A tryptophan, the bulkiest of the amino acids, sits in a helix near the N-terminus of our target, a GrpB family protein from Eubacteriales. Our binder is a nanobody, numbered sequentially along its chain rather than by an antibody scheme.

Target sequence: MDSVAWNNYINFRDYLNTFTDKAKLYDSHKQKLALQFEDNRKIYTQRKQELINILLEEARLWRINT

Starting nanobody: QVQLVETGGGLVQAGGSLRLSCAASGNISGIDMMGWFRQAPGKQRELVAAINSDGNTDYADSVKGRFTISRDNTKGSVYLQMNSLKPEDTAVYYCAALQLGSSGRVYEYWGRGTQVTVSS

Here is the predicted structure of the unmutated complex.
Amino acid sequence: MDSVAWNNYINFRDYLNTFTDKAKLYDSHKQKLALQFEDNRKIYTQRKQELINILLEEARLWRINT
Amino acid sequence: QVQLVETGGGLVQAGGSLRLSCAASGNISGIDMMGWFRQAPGKQRELVAAINSDGNTDYADSVKGRFTISRDNTKGSVYLQMNSLKPEDTAVYYCAALQLGSSGRVYEYWGRGTQVTVSS
Repeated sequence: MDSVAWNNYINFRDYLNTFTDKAKLYDSHKQKLALQFEDNRKIYTQRKQELINILLEEARLWRINT
Repeated sequence: QVQLVETGGGLVQAGGSLRLSCAASGNISGIDMMGWFRQAPGKQRELVAAINSDGNTDYADSVKGRFTISRDNTKGSVYLQMNSLKPEDTAVYYCAALQLGSSGRVYEYWGRGTQVTVSS
């Protein structure tokens, strides 16, 4: 048995540690979302999760293809 | 920056129950995934149960219906209720955590483990 959820976060770590431009993009987009949705934490949280999900999938594909 | 300490292990008869606790200390902000792994002598370490900050859980097939993972996000604590224990559950149980830091960094932490022994 393996944990797909656990491995996704390991891939996320390795991907963003490898590609500093992706790490900077994550940080800058998260900051922009926090400012844009300052008065609406629910929407901020949803949009932040959408960003995280995109990067998780990129990290999974990167791991498979390397 | 995070230390994990397991408690609650011990010797128990088959069919019995134990509750494992894992306390996180240090800078626990950003811990997203926590879980329990186990390793029996001569075997590979395997995931037992994991829980994320939203409360979503994942279990090994061998423990489904018998073990329950739970979490106190405010304390950074995770618990494993183990019911209907079998000799096959004998192992060192490790607490683990994944912390999401700045710039997308993810840090992995492990406890030192606690022995669970299930006698027939």

Every structure and binding effect here is computed, and none is measured. Each step alters the parent, meaning the best design so far, and is judged against it. The starting design has no reliable pose on the target, so we begin without knowing what its residues touch.

## Step 1: positions 58 and 98

Were the binder to carry D58→F in CDR2 and L98→F in CDR3, neither at a position with known contacts, how would it fare against the parent?

Result: Likely worse. Aromatic rings offer plenty of surface to bury, but no dependable pose emerges, and we cannot tell which change is responsible.

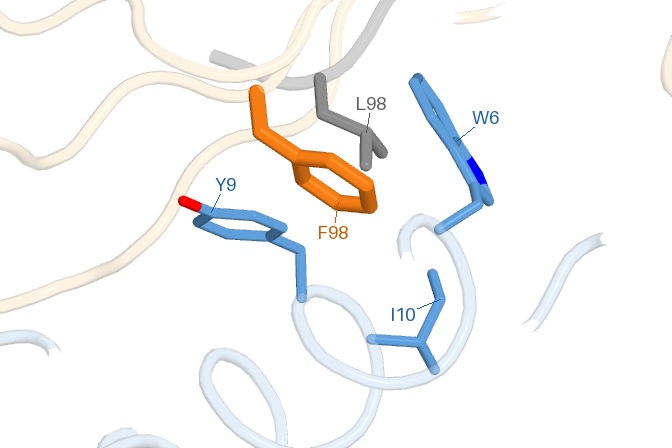
L98→F near target W6, Y9 and I10, with the old side chain gray, the new one orange and target residues blue. Only one of the repeated predictions is pictured each time, with dashes for its possible hydrogen bonds; some don't hold up in repeat predictions, and the text doesn't count them.

## Step 2: positions 32 and 100

D32→K reverses a charge in CDR1, and L100→Y puts a ring into CDR3. With neither old residue placed on the target, can this variant out-bind the parent?

Result: No, it is predicted to fall short. The pose stays uncertain, so contacts offer no explanation.

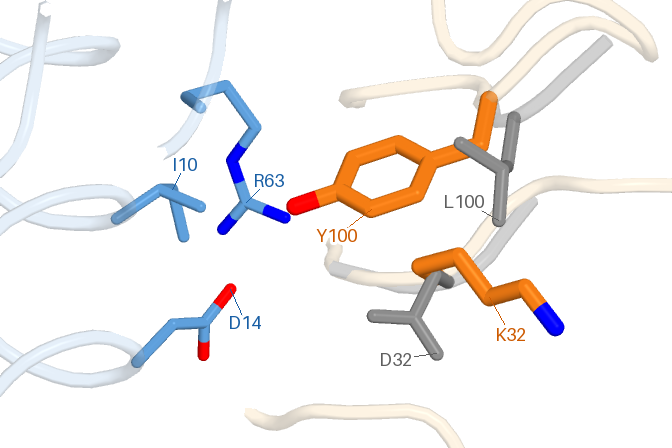
L100→Y and D32→K with target I10, D14 and R63, the old binder laid onto the new pose.

## Step 3: positions 32 and 34

Now take D32→Q and M34→W, both in CDR1 and both without known partners. Is this variant a tighter or a looser binder than the parent?

Result: Neither; predicted affinity is about the same. Removing a charge while adding a large ring leaves the binding mode unresolved.

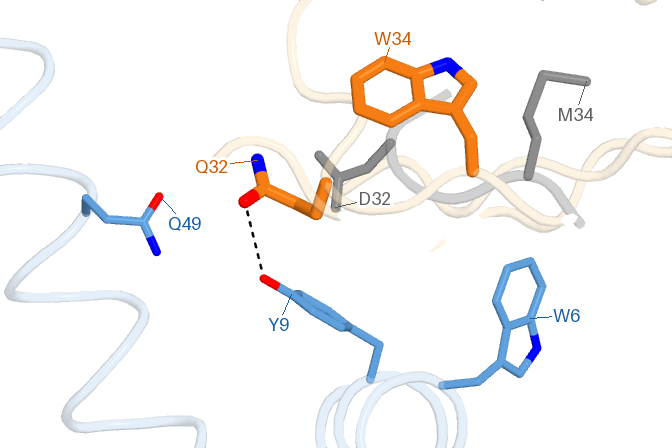
D32→Q and M34→W with target W6, Y9 and Q49.

## Step 4: position 105

R105→T swaps a long, positive CDR3 side chain of unknown contacts for a short, neutral one. Does that make a better or a worse binder?

Result: Neither; it is expected to stay comparable. There is still no trustworthy pose, and the arginine seems to matter little to this parent.

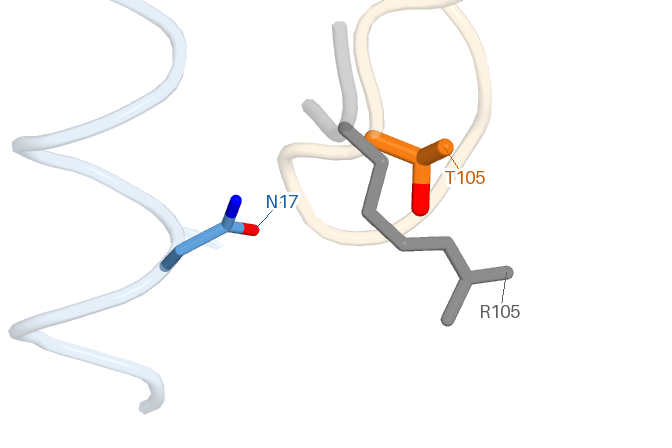
R105→T with target N17.

## Step 5: position 98

Were the binder to carry L98→Q alone, making this still unplaced CDR3 residue polar, how would it fare?

Result: Likely worse than the parent. Glutamine is close to leucine in size, so the loss of hydrophobic character may matter, though no reliable pose shows how.

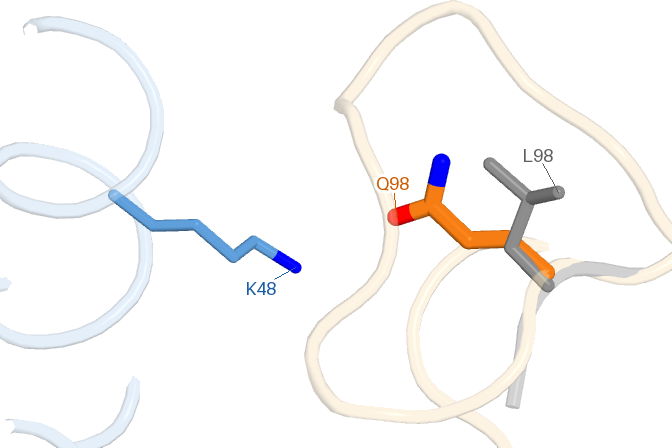
L98→Q with target K48, the old binder laid onto the new pose.

## Step 6: positions 98 and 101

L98→R adds a charge to CDR3, and G101→L replaces a flexible glycine. Neither old residue has an established partner. Can the pair out-bind the parent?

Result: No, the prediction is weaker binding. Either change could be the cause, and the pose remains unsettled.

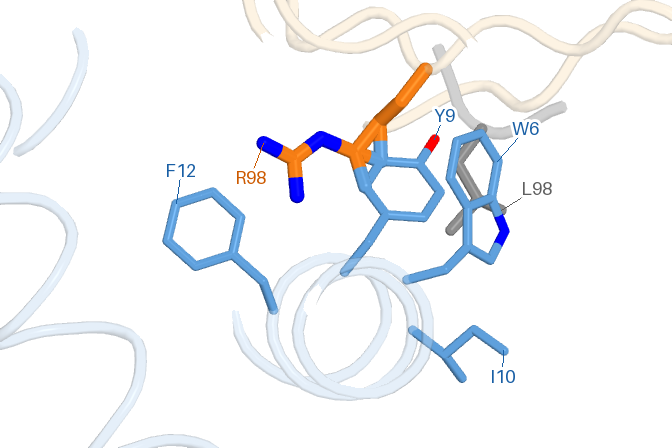
L98→R with target W6, Y9, I10 and F12.

## Step 7: position 98

L98→S makes the same unplaced residue small and polar. Is the variant tighter or looser than the parent?

Result: Looser, as modelled, and again without a credible pose. Every variant replacing L98 so far has lost ground, which suggests that leucine's combination of shape and hydrophobicity is useful.

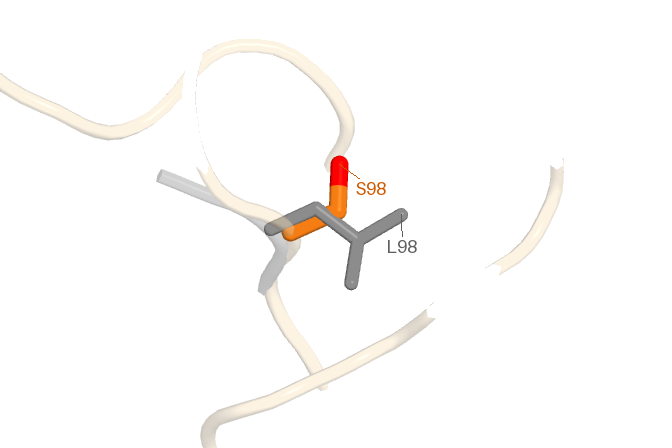
L98→S, the old binder laid onto the new pose, with no target residue close enough to draw.

## Step 8: position 59

Y59→E turns a CDR2 aromatic with no known contacts into an acid. Would you call the outcome a better or a worse binder?

Result: Neither; predicted binding stays comparable. The pose is still undetermined, and tolerance of so drastic a swap hints that this position contributes little here.

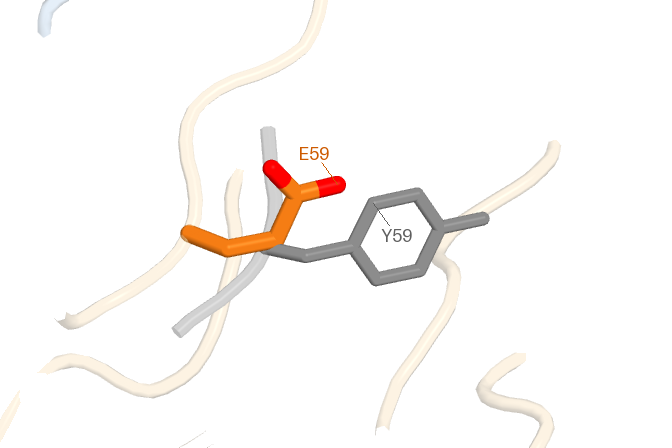
Y59→E, with no target residue close enough to draw.

## Step 9: positions 105 and 108

R105→G and E108→F remove opposite charges from CDR3, neither with an identified partner. How would this variant fare against the parent?

Result: Likely worse, with no firm pose to explain it. Threonine was tolerated at 105, but glycine may loosen the loop, so we cannot blame position 108 alone.

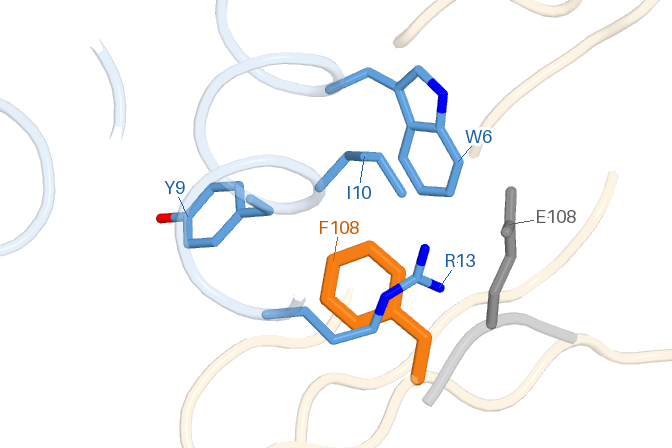
E108→F with target W6, Y9, I10 and R13.

## Step 10: position 32

D32→M replaces the CDR1 acid, whose contacts are unknown, with a flexible hydrophobic chain. Can this variant out-bind the parent?

Result: Yes, by a large predicted margin, and it becomes the parent. A well-defined pose appears, with binder M32 lying against target Y9 and F12. Methionine can mould itself to aromatic rings, whereas burying aspartate costs it favorable contact with water. The lysine and glutamine variants, though each carried a second change, fit the inference that this spot wants a nonpolar side chain rather than just the loss of an acid.

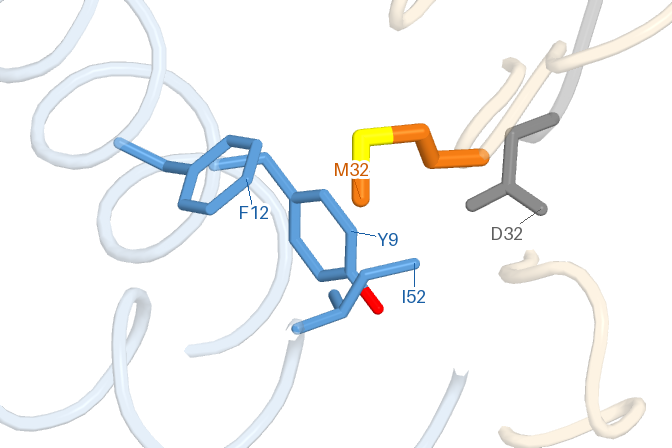
D32→M with target Y9, F12 and I52.

## Step 11: position 104

In the new parent, G104 of CDR3 grazes target L16, A23 and Y26. Does G104→Y give a tighter or a looser binder?

Result: Far looser, by prediction. The tyrosine rests against target K24 and D27, but the binder adopts a different pose. Probably the original arrangement has no room for a ring, or needs a backbone shape that glycine allows.

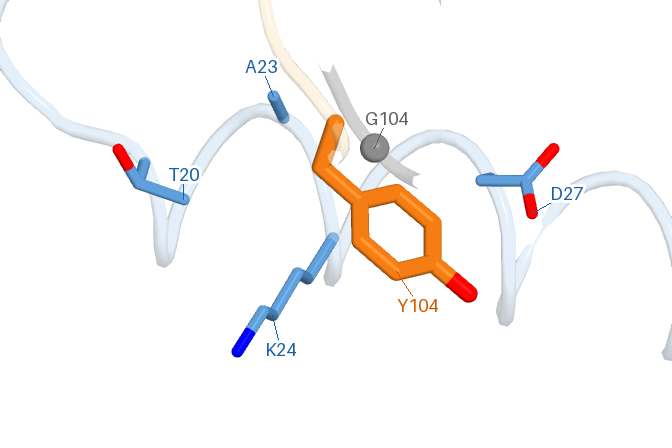
G104→Y with target T20, A23, K24 and D27, the old binder laid onto the new pose.

## Step 12: position 98

We can now see binder L98 nestled against target W6, Y9 and I10. On this parent, does L98→Q make a better or a worse binder?

Result: A far worse one is predicted, and the defined pose is lost. A polar amide is presumably a poor partner for this hydrophobic patch. That would also fit the earlier serine and arginine variants, while the phenylalanine variant, with its second change, hints that shape counts too.

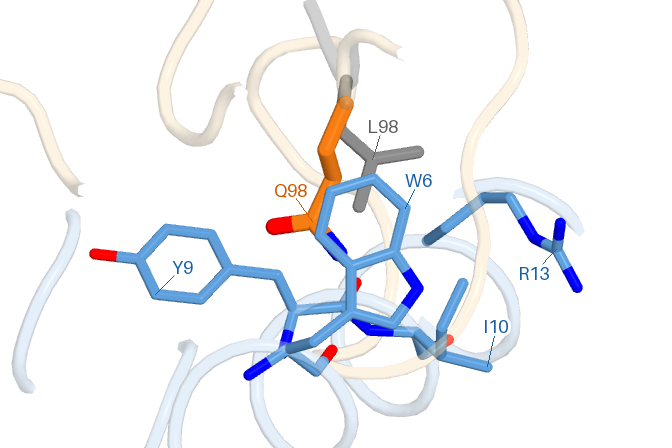
L98→Q with target W6, Y9, I10 and R13, the variant laid onto the earlier design's pose.

## Step 13: positions 32 and 54

Binder M32 leans on target Y9 and F12, while D54 in CDR2 makes no lasting contact. How would a variant with M32→R and D54→G fare?

Result: Likely far worse than the parent, with no reliable pose left. A charge at 32 is the natural suspect, given the other residues tried there, but the glycine's effect cannot be separated out.

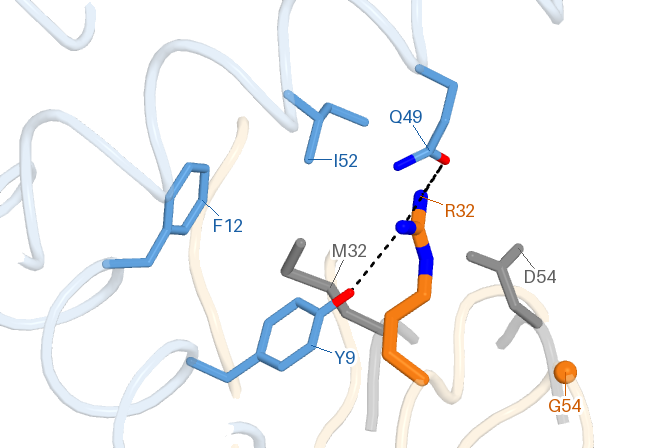
M32→R and D54→G with target Y9, F12, Q49 and I52.

## Step 14: position 103

S103 in CDR3 only brushes target A23, K24 and D27. Can the S103→L variant out-bind the parent?

Result: No, it is predicted to fall far short. Leucine sits more snugly against the same residues and gains a backbone hydrogen bond to target D27. Elsewhere, however, binder M32 loses target F12, binder N52 loses target Y9, and binder S102 loses its backbone hydrogen bond to target K30. The added bulk seems to buy local contact by displacing more valuable interactions.

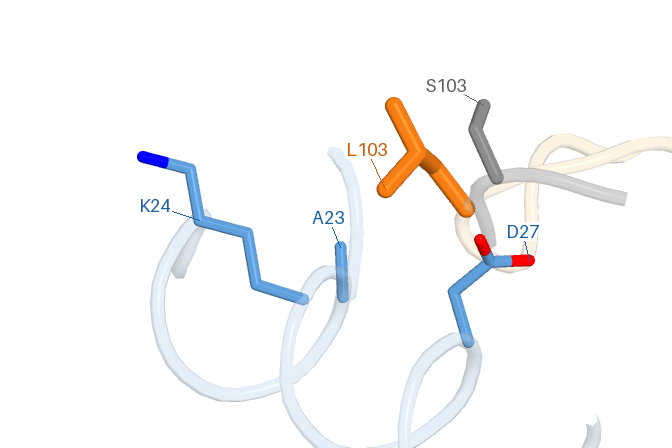
S103→L with target A23, K24 and D27.

## Step 15: position 102

Next door in CDR3, S102 makes that backbone hydrogen bond to target K30. Is the S102→L variant tighter or looser than the parent?

Result: Much looser, as computed. The bond disappears, and leucine merely skims target D27 and K30. A side chain can affect a backbone bond by shifting the loop, and a bulky, greasy one is probably ill suited to these charged neighbors.

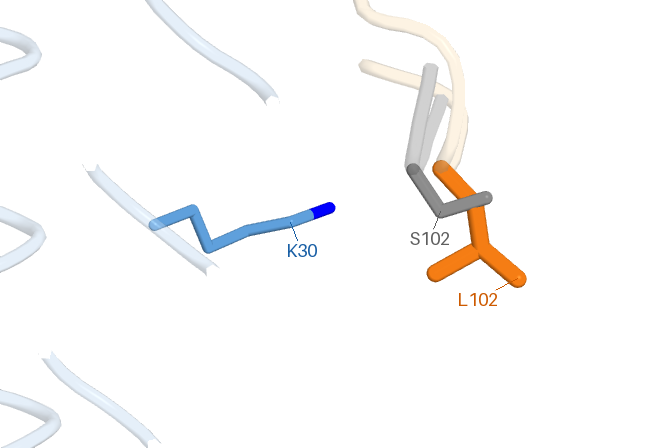
S102→L with target K30.

## Step 16: position 33

M33 in CDR1 lies against target A5, W6 and Y9. Does M33→P turn this into a better or a worse binder?

Result: A better binder is predicted, and the change is kept. Proline gives up target A5 but retains W6 and Y9, and binder A50 now meets W6 too. Proline's compact ring suits aromatic faces and restricts the backbone, so it may steady CDR1 and let the tryptophan settle closer.

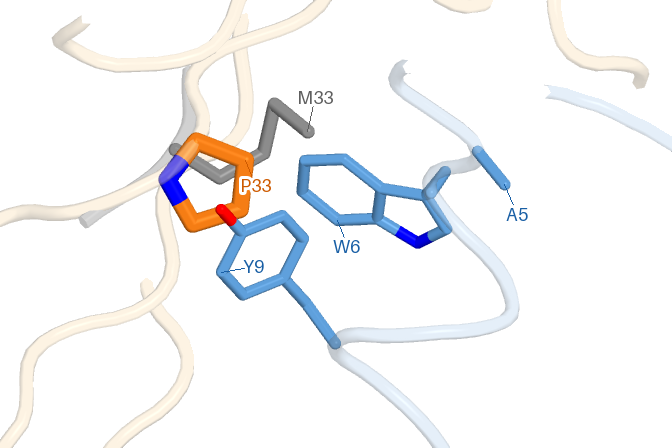
M33→P with target A5, W6 and Y9.

## Step 17: position 56

N56 in CDR2 makes only light contact with target V4, in a loop near the N-terminus. How would N56→S fare against the parent?

Result: Likely worse. Serine holds no steady contact with the target, plausibly because it is too short to reach V4. Even a light touch may be worth keeping.

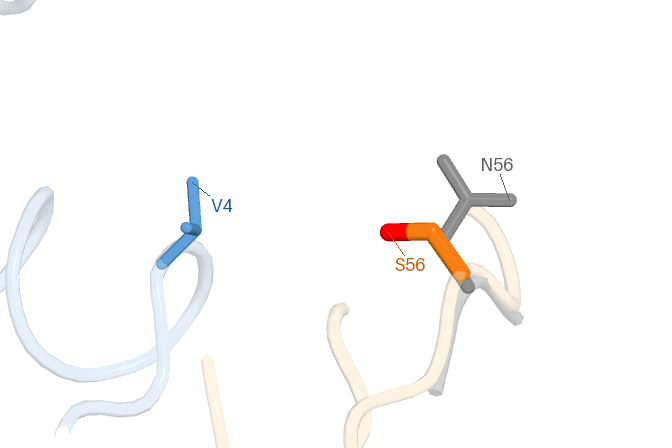
N56→S with target V4.

## Step 18: positions 100 and 108

In CDR3, L100 sits against target F12, Y26 and I52, and E108 forms a salt bridge with target R13. Can L100→I together with E108→D out-bind the parent?

Result: Yes, it is predicted to, and both changes carry forward. Isoleucine keeps target F12 and Y26 but lets go of I52. Aspartate preserves the salt bridge and also rests against R13. The branched isoleucine may stiffen the loop, and the shorter acid may hold the arginine closer, but neither can take the credit alone.

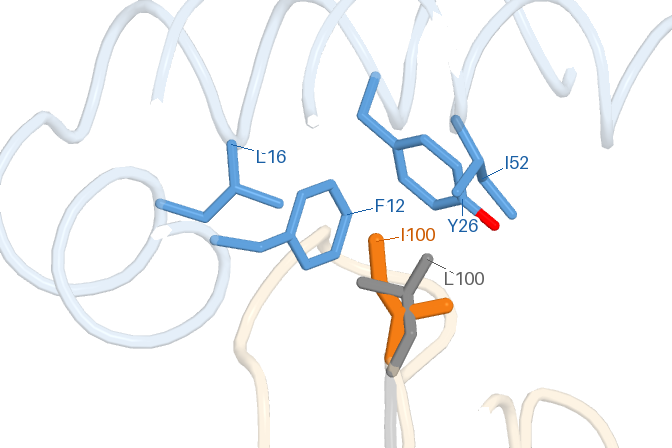
L100→I with target F12, L16, Y26 and I52.

## Step 19: position 57

T57 in CDR2 just reaches target V4. Is the T57→E variant a tighter or a looser binder than the parent?

Result: Neither; modelled affinity is about equal, so the parent stays. Glutamate makes no steady contact, while binder N52 picks up target Y9. The shifts may offset each other, or both may matter little.

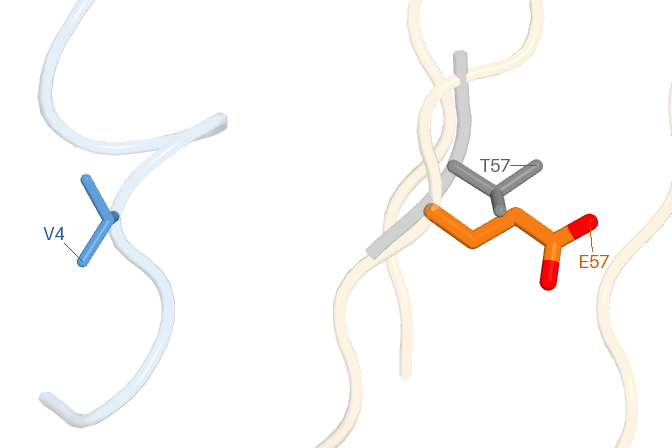
T57→E with target V4.

## What this target wants

The best design comes from step 18 and carries D32→M, M33→P, L100→I and E108→D. It is predicted to bind far better than the start, with a confidently modelled interface.

Final nanobody: QVQLVETGGGLVQAGGSLRLSCAASGNISGIMPMGWFRQAPGKQRELVAAINSDGNTDYADSVKGRFTISRDNTKGSVYLQMNSLKPEDTAVYYCAALQIGSSGRVYDYWGRGTQVTVSS

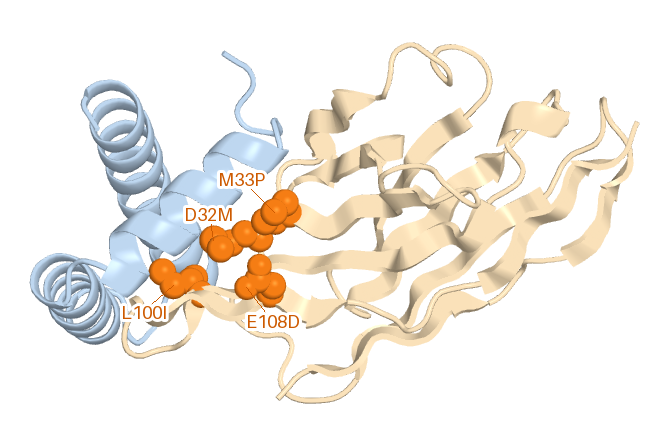
The final complex, with the target pale blue, the binder pale orange and side chains that differ from the start as orange spheres.

The predictions favor nonpolar cover for the target's aromatic residues. Target W6 is met by binder P33, A96, L98 and the framework's F37; target Y9 by binder M32, P33 and L98; and target F12 by binder M32, I100 and V106. Binder I100 also reaches target Y26, and V106 reaches R13 and L16. Single changes most clearly support flexible methionine at 32, compact proline at 33 and leucine at 98. Positions 37, 96 and 106 were never varied, so their roles rest on the modelled structure alone.

Around that core, the models favor a short acid at 108 facing target R13, a preference seen only alongside isoleucine at 100. They also show backbone hydrogen bonds from binder S102 to target K30 and from binder V106 to target N17. In CDR2, N52 hydrogen-bonds to target S3 and joins N56 against target V4, where asparagine at 56 does better than serine.

The predictions argue against polar or charged side chains at 32 and 98, and against bulk at 102 to 104, where serine, serine and glycine suit the loop. A larger residue that gains contacts there can still disturb the rest of the interface.